Reading a nanobody's interface with a MoaD/ThiS family protein

The target is a bacterial protein of the MoaD/ThiS family, whose members typically serve as small sulfur carriers. The binder is a nanobody.

Target sequence: MAVVEFLGDLRKAAGRSTLDLEAGSVSGLLAALGNAISVQFASLLFNDGALQPDVEVLVNGRNIEFLQGLETDLGPTDRVTIFYSGVRGFPGG

Starting nanobody: QVQLAETGGGLVQPGGARTLSCAASESDISTFIVGWYRQAPGKPRELVAEISSLGLTDYGDSLKGRFTISRDNAANTVNLQMNNLAPEDTALYYCNAKRFTEPPLLSYWGQGTQVTVSS

Predicted complex (target, then binder):
Amino acid sequence: MAVVEFLGDLRKAAGRSTLDLEAGSVSGLLAALGNAISVQFASLLFNDGALQPDVEVLVNGRNIEFLQGLETDLGPTDRVTIFYSGVRGFPGG
Amino acid sequence: QVQLAETGGGLVQPGGARTLSCAASESDISTFIVGWYRQAPGKPRELVAEISSLGLTDYGDSLKGRFTISRDNAANTVNLQMNNLAPEDTALYYCNAKRFTEPPLLSYWGQGTQVTVSS
Repeated sequence: MAVVEFLGDLRKAAGRSTLDLEAGSVSGLLAALGNAISVQFASLLFNDGALQPDVEVLVNGRNIEFLQGLETDLGPTDRVTIFYSGVRGFPGG
Repeated sequence: QVQLAETGGGLVQPGGARTLSCAASESDISTFIVGWYRQAPGKPRELVAEISSLGLTDYGDSLKGRFTISRDNAANTVNLQMNNLAPEDTALYYCNAKRFTEPPLLSYWGQGTQVTVSS
């Protein structure tokens, strides 16, 4: 189970601070989040397989733009952080 | 493939109640988003209620409080309790199950069950 953490307004939209999910990749994790929370929540994160432009995703503190993007592999000890650009402590790009 | 069967429709008097049941066969829907939709003649199909795999719910406008969606993963069913029914609730009620995958959203529909509230 990877641990997903939501910050700022995404935490409010998810209705929770964290969620444990099984996923082999970031793209798989985003799909699982849609199923677990709602279609509307999924649309805040991605559209037609692409991450929404103001959404940031970190894997173990590193932005996926410096990894393999949505194809970044995930393991059971990974921590994924999702937030909108400009959340405190995580400046937007 | 997911096959969905709706039951519980029929004729009801105004102020009455009904429970619709959506049963999945041959496939486990516990990880799906499952919803009820309705369509009255000459109107677009509209969301009635939806429930996520975690049990989070959403309702169509003005239906919360009268209608309650619930899931029973052990029975592989999703139910819609409808209370205080009125003639404007007359419609064909459809069950829908959807699941995000890598990459597409899969979506499956039942054939629908008619609810008719006498005027």

Residues are numbered sequentially along each chain, not by an antibody scheme. The site is mostly helical, running from target S27 to A42, with L19 on a strand and S25 and F46 in loops. Every structure and binding outcome here comes from prediction, and none has been measured. Each trial alters the working design, the best so far, and is judged against it. Replaced residues always belong to the nanobody.

1. What do I33L, L54Y and E102T do to binding? I33 in CDR1 rests against target N35 and V39, L54 in CDR2 against target L19 and A36, and E102 in CDR3 hydrogen-bonds to target S25, S27 and the G28 backbone. Prediction: they impair it severely. No reliable binding pose emerges. Threonine may be too short for glutamate's bonds, but all three loops change together, so the cause is unresolved.

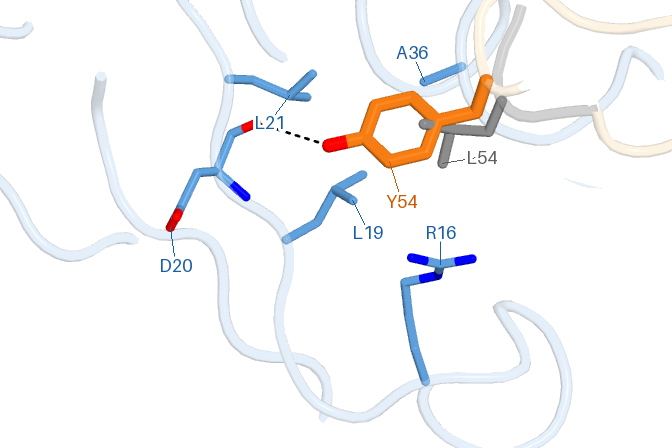
L54Y beside target R16, L19 and A36, with the old side chain gray, the new one orange and target residues blue. Each close-up shows one of several predicted models, with close polar atoms joined by dashes; the text follows the consensus of the predictions, so the two can differ.

2. Is S52L an upgrade or a downgrade? S52 in CDR2 hydrogen-bonds to the backbone of target A36 and touches I37. Prediction: a large downgrade. The nanobody can no longer be placed with confidence. Leucine has no hydroxyl and needs more room, which probably rules out so close an approach to the helix.

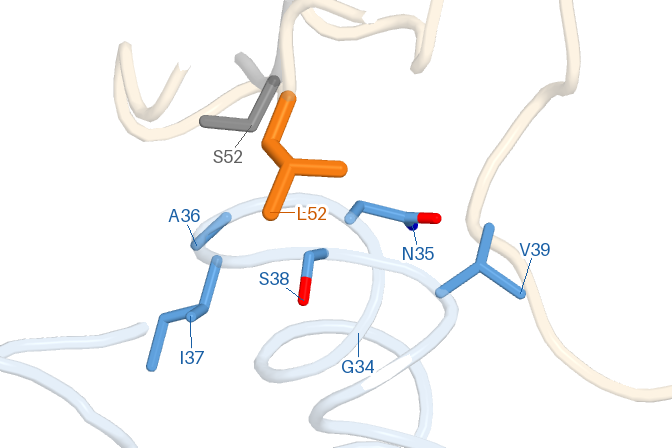
S52L laid onto the earlier pose, near target N35, A36 and I37.

3. Does pairing S52R with L54F improve binding, or is it a liability? Both original residues meet target A36, serine through a hydrogen bond and leucine through packing. Prediction: a serious liability. The pose becomes uncertain. Arginine can donate hydrogen bonds, but its length, or the phenylalanine ring, may crowd the helix.

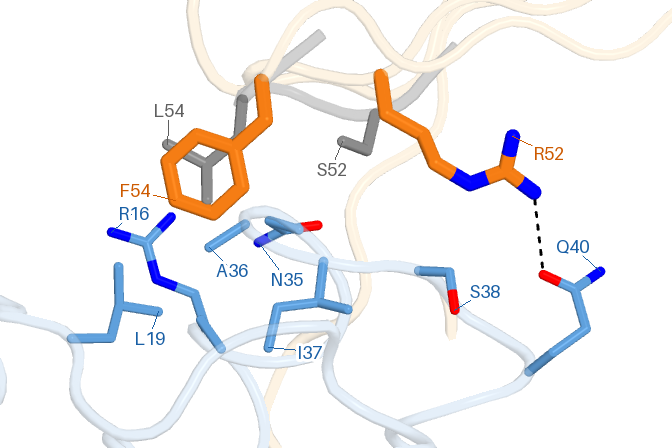
S52R and L54F near target L19, A36 and I37.

4. How does L54D alone affect binding? The leucine lies against target L19 and A36. Prediction: it impairs binding, and no dependable pose remains. The likely reason is that a charged carboxylate gives up favorable contact with water and gains little from these nonpolar neighbors.

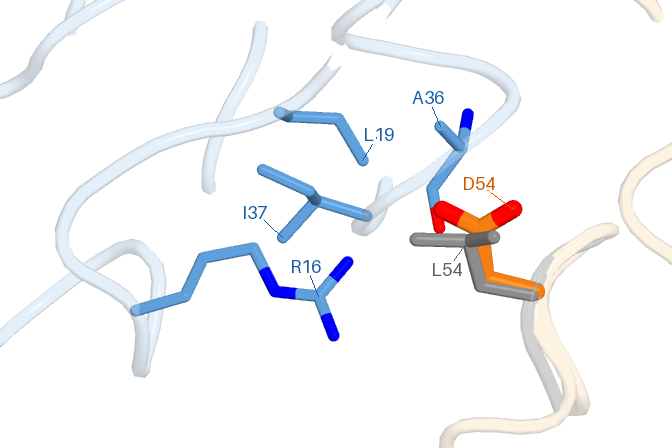
L54D laid onto the earlier pose, near target L19, A36 and I37.

5. Is the S53R variant a step up or down? S53 in CDR2 makes two kinds of hydrogen bond to the backbone of target N35, one through its own backbone. Prediction: a long step down. The docking is unresolved. A short serine can probably bond to the helix while holding the loop close, which arginine would struggle to do.

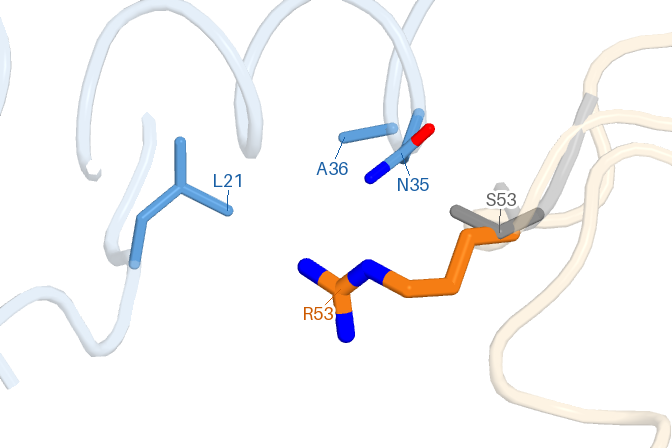
S53R near target L21, N35 and A36.

6. Does P104R help or hinder binding? This CDR3 proline has no lasting contact with the target. Prediction: it helps, and R104 joins the working design. Arginine makes no steady contact either, and nanobody I33 loses its packing with target V39, so the contacts do not explain the gain. Removing proline may let the loop settle differently.

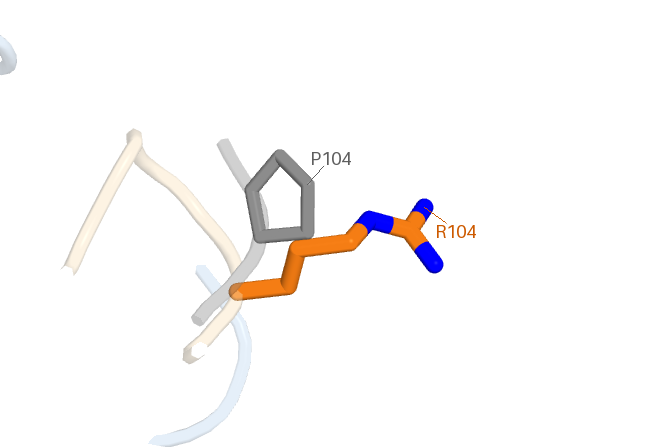
P104R, with no target residue close enough to be drawn.

7. What happens to binding with T31S, S53M and F100Q? T31 in CDR1 grazes target N35, and S53 now bonds to the backbone of both N35 and A36. F100 in CDR3 covers target A31, G34, N35, V39, A42 and F46. Prediction: binding suffers greatly. No convincing complex forms in the model. Polar glutamine may suit that largely nonpolar patch poorly, though losing the S53 hydroxyl could be enough.

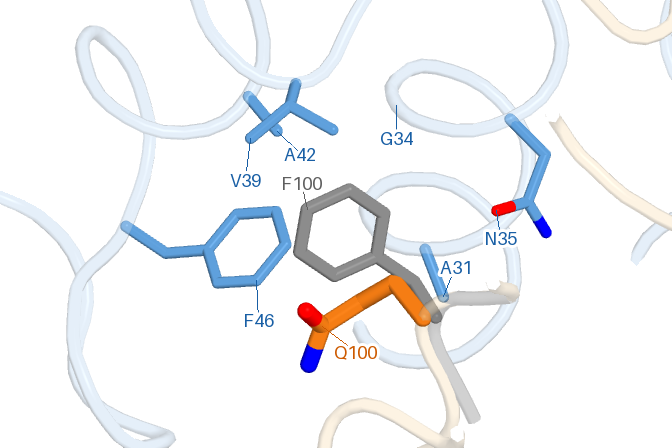
F100Q laid onto the earlier pose, among target A31, V39, A42 and F46.

8. Are S52F and K98S an upgrade or a downgrade? S52 bonds to the target A36 backbone, while K98 in CDR3 only brushes target V39. Prediction: a steep downgrade. The placement is unreliable. A ring presumably fits here no better than leucine, although K98S may contribute.

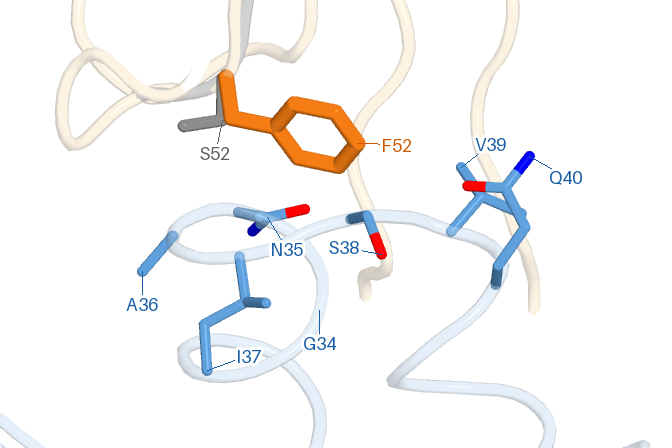
S52F laid onto the earlier pose, near target N35, A36 and I37.

9. Is S52V an improvement or a liability? It puts a fairly small side chain in place of the serine bonded to target A36. Prediction: a major liability. Again no trustworthy pose appears. Even modest branching and loss of the hydroxyl are costly, suggesting a need for serine's size, its hydrogen bond or both.

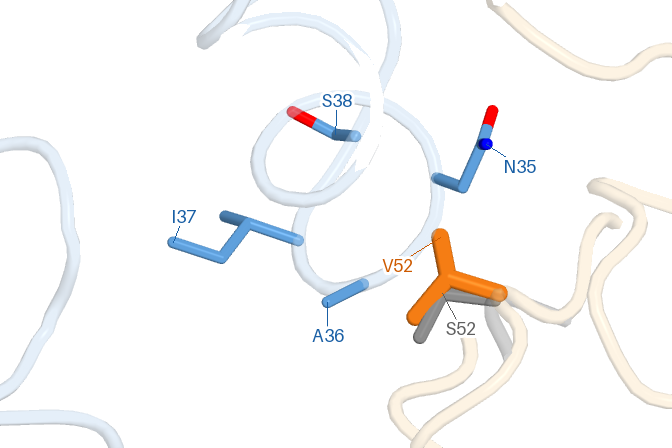
S52V laid onto the earlier pose, beside target A36 and I37.

10. What do S53F, L54M and L105G do to binding? S53 bonds to the target backbone at N35 and A36, L54 meets target L19 and A36, and L105 in CDR3 has no consistent partner. Prediction: they weaken it sharply. The model settles on no clear arrangement. Bulk at 53 is a plausible cause, as with arginine, but no replacement is isolated.

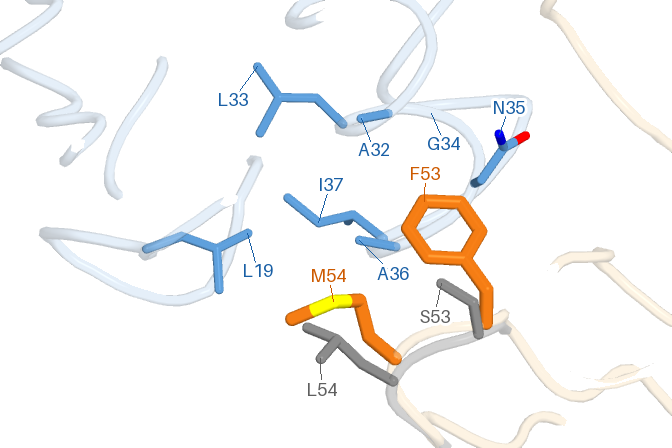
S53F and L54M laid onto the earlier pose, near target L19, N35 and A36.

11. Is the variant with L54G and L56Q an upgrade or a downgrade? These CDR2 leucines cover target L19, A36 and I37. Prediction: a heavy downgrade. The binding mode is left in doubt. Glycine removes a side chain and glutamine adds polarity, probably eroding the hydrophobic contact on this side.

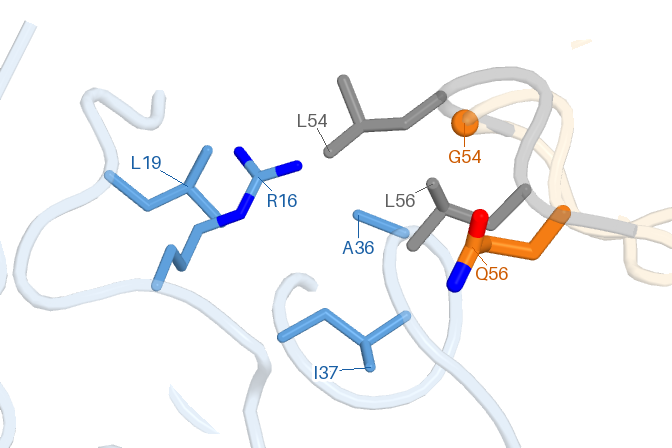
L54G and L56Q near target L19, A36 and I37.

12. Do F100Y and P103V improve binding, or are they a liability? F100 occupies the patch around target V39 and F46, and P103 in CDR3 leans on target G49. Prediction: they improve it, and both enter the working design. Y100 keeps all of phenylalanine's contacts, including the backbone hydrogen bond to N35, while V103 only skims G49. The patch evidently accepts either ring, but the contacts do not reveal the source of the gain.

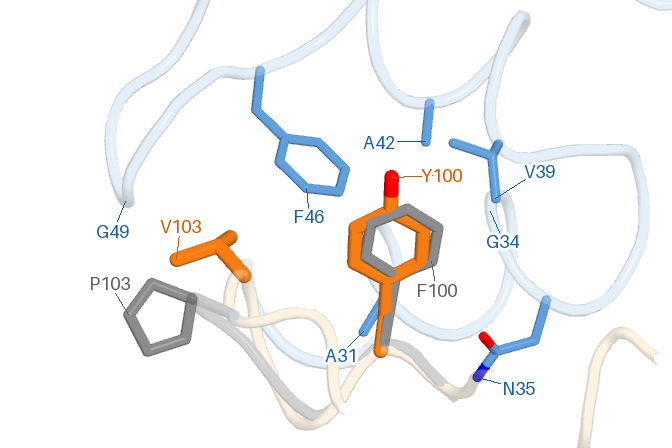
F100Y and P103V near target N35, V39, F46 and G49.

13. What does L56Y do to binding? The leucine sits against target I37. Prediction: it impairs binding greatly. Y56 keeps I37 and bonds to the target A14 backbone, while nanobody S52 and L54 gain bonds to the backbone of I37 and A36, respectively. However, Y100 loses its packing with target G34, N35 and A42. The larger ring may shift the nanobody, gaining hydrogen bonds at the expense of more valuable packing.

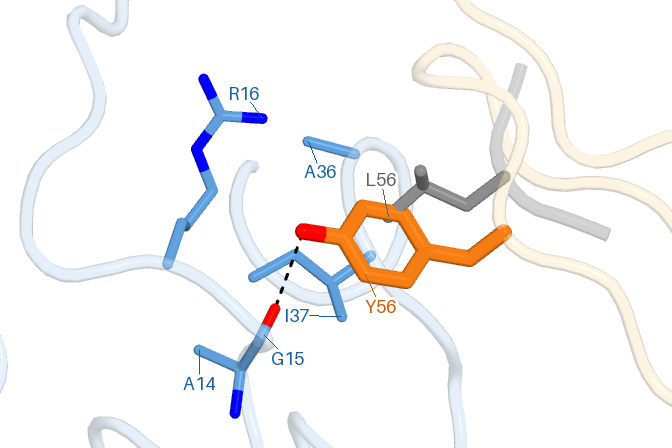
L56Y near target A14, R16 and I37.

14. Are T31N, R99L and Y100M together an upgrade or a downgrade? T31 and CDR3's R99 lightly touch target N35, and Y100 fills its broad patch. Prediction: an upgrade, and all three are carried forward. N31 and L99 remain marginal contacts. M100 keeps target A31, V39, A42, F46 and the bond to N35, but no longer packs against G34 or N35. Nanobody L105 gains target V39, and S52 loses a contact with I37. Flexible methionine may let CDR3 fit better, though the credit cannot be divided.

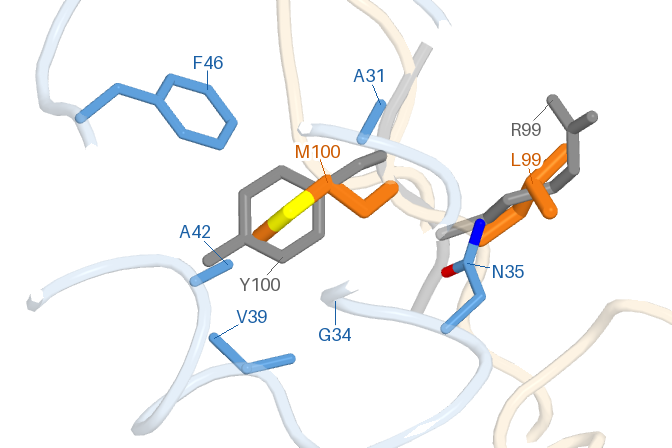
R99L and Y100M near target A31, N35, V39 and F46.

15. Do S53Q and E102H help binding or hurt it? S53 bonds to the target backbone at N35 and A36, and E102 to target S25, S27 and G28. Prediction: they hurt it. Q53 touches A36 but keeps only the backbone-to-backbone bond, and H102 merely rests on S27. Nanobody S52 regains target I37 and L54 adds a backbone bond to A36, apparently too little to offset the lost hydrogen bonds.

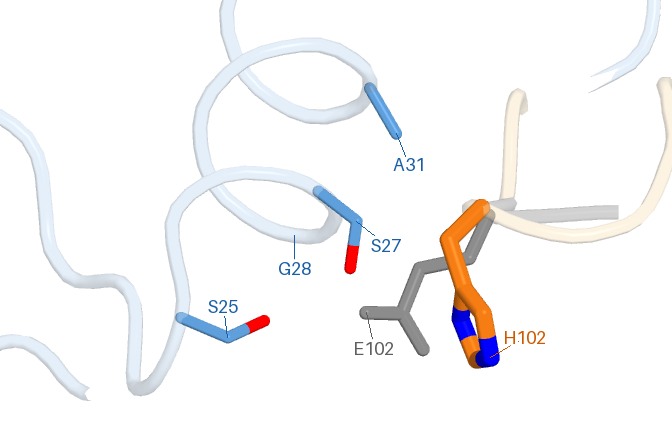
E102H near target S25, S27 and G28.

16. How do L56A and T101D change binding? L56 contacts target I37, while T101 in CDR3 is at the edge of target A31. Prediction: they impair it badly. A56 hardly reaches I37, and D101 stays peripheral. Lost hydrophobic packing is a likely cost, though the added charge may also matter.

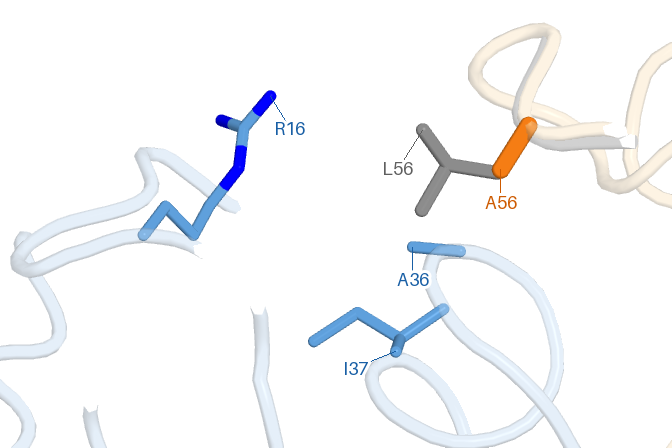
L56A near target R16, A36 and I37.

17. Is S52L with K98D an upgrade or a downgrade? S52 both touches and bonds to target A36, and K98 now just brushes target N35. Prediction: a large downgrade. No credible pose is found. S52L has a similar effect alone, so this says little about reversing the charge at 98.

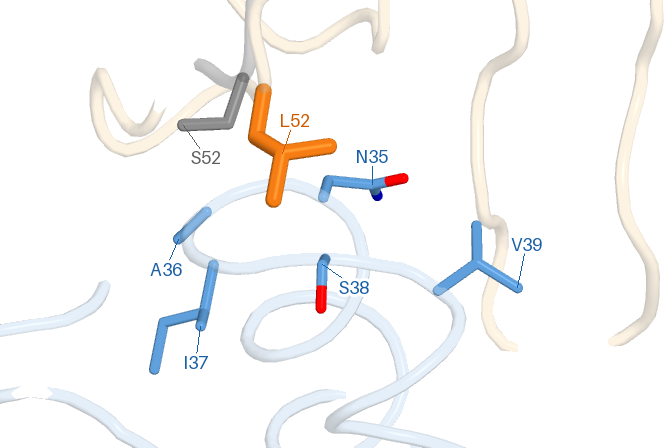
S52L laid onto the earlier pose, near target A36, I37 and S38.

18. Do I33M, S53M and M100F improve binding, or are they a liability? I33 meets target N35, S53 bonds to the backbone at N35 and A36, and M100 covers target A31, V39, A42 and F46. Prediction: a severe liability. The docking becomes indeterminate. Phenylalanine fits at 100 in earlier designs, so suspicion falls more on the methionines, particularly the one displacing S53.

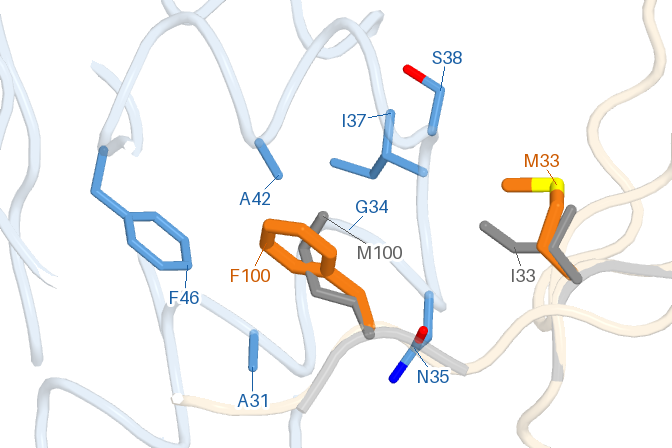
I33M and M100F near target N35, A42 and F46.

The best design overall comes from trial 14 and carries T31N, R99L, F100M, P103V and P104R. It is predicted to bind far better than the starting nanobody, with a confidently modelled interface.

Final nanobody: QVQLAETGGGLVQPGGARTLSCAASESDISNFIVGWYRQAPGKPRELVAEISSLGLTDYGDSLKGRFTISRDNAANTVNLQMNNLAPEDTALYYCNAKLMTEVRLLSYWGQGTQVTVSS

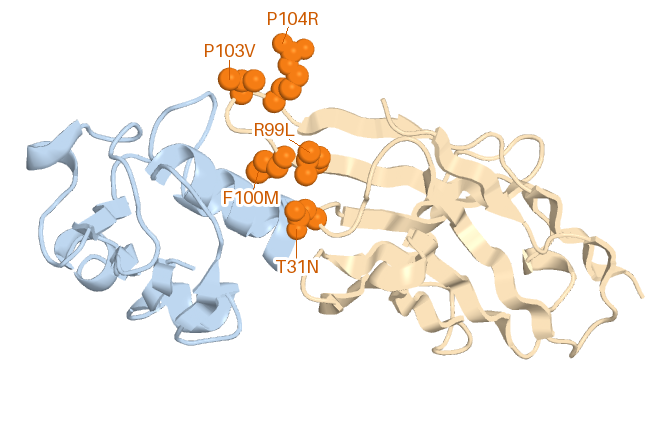
The final complex, with the target pale blue, the nanobody pale orange and side chains that differ from the start as orange spheres.

The predictions favor a nanobody with small hydroxyl side chains at 52 and 53, bonded to the target backbone at N35 and A36. Beside them, they favor leucines at 54 and 56 against target L19, A36 and I37. Position 100 suits a large, mostly nonpolar residue (methionine, phenylalanine or tyrosine) over target A31, V39, A42 and F46, supported by nanobody I33 on N35 and L105 on V39. Glutamate at 102 appears worth keeping for its bonds to target S25, S27 and G28, although it is never replaced alone.

The predicted gains all involve CDR3, including arginine in place of proline at 104, and leave CDR2 intact. The predictions argue against larger side chains at 52 or 53, aspartate at 54, and tyrosine at 56, even where it adds hydrogen bonds.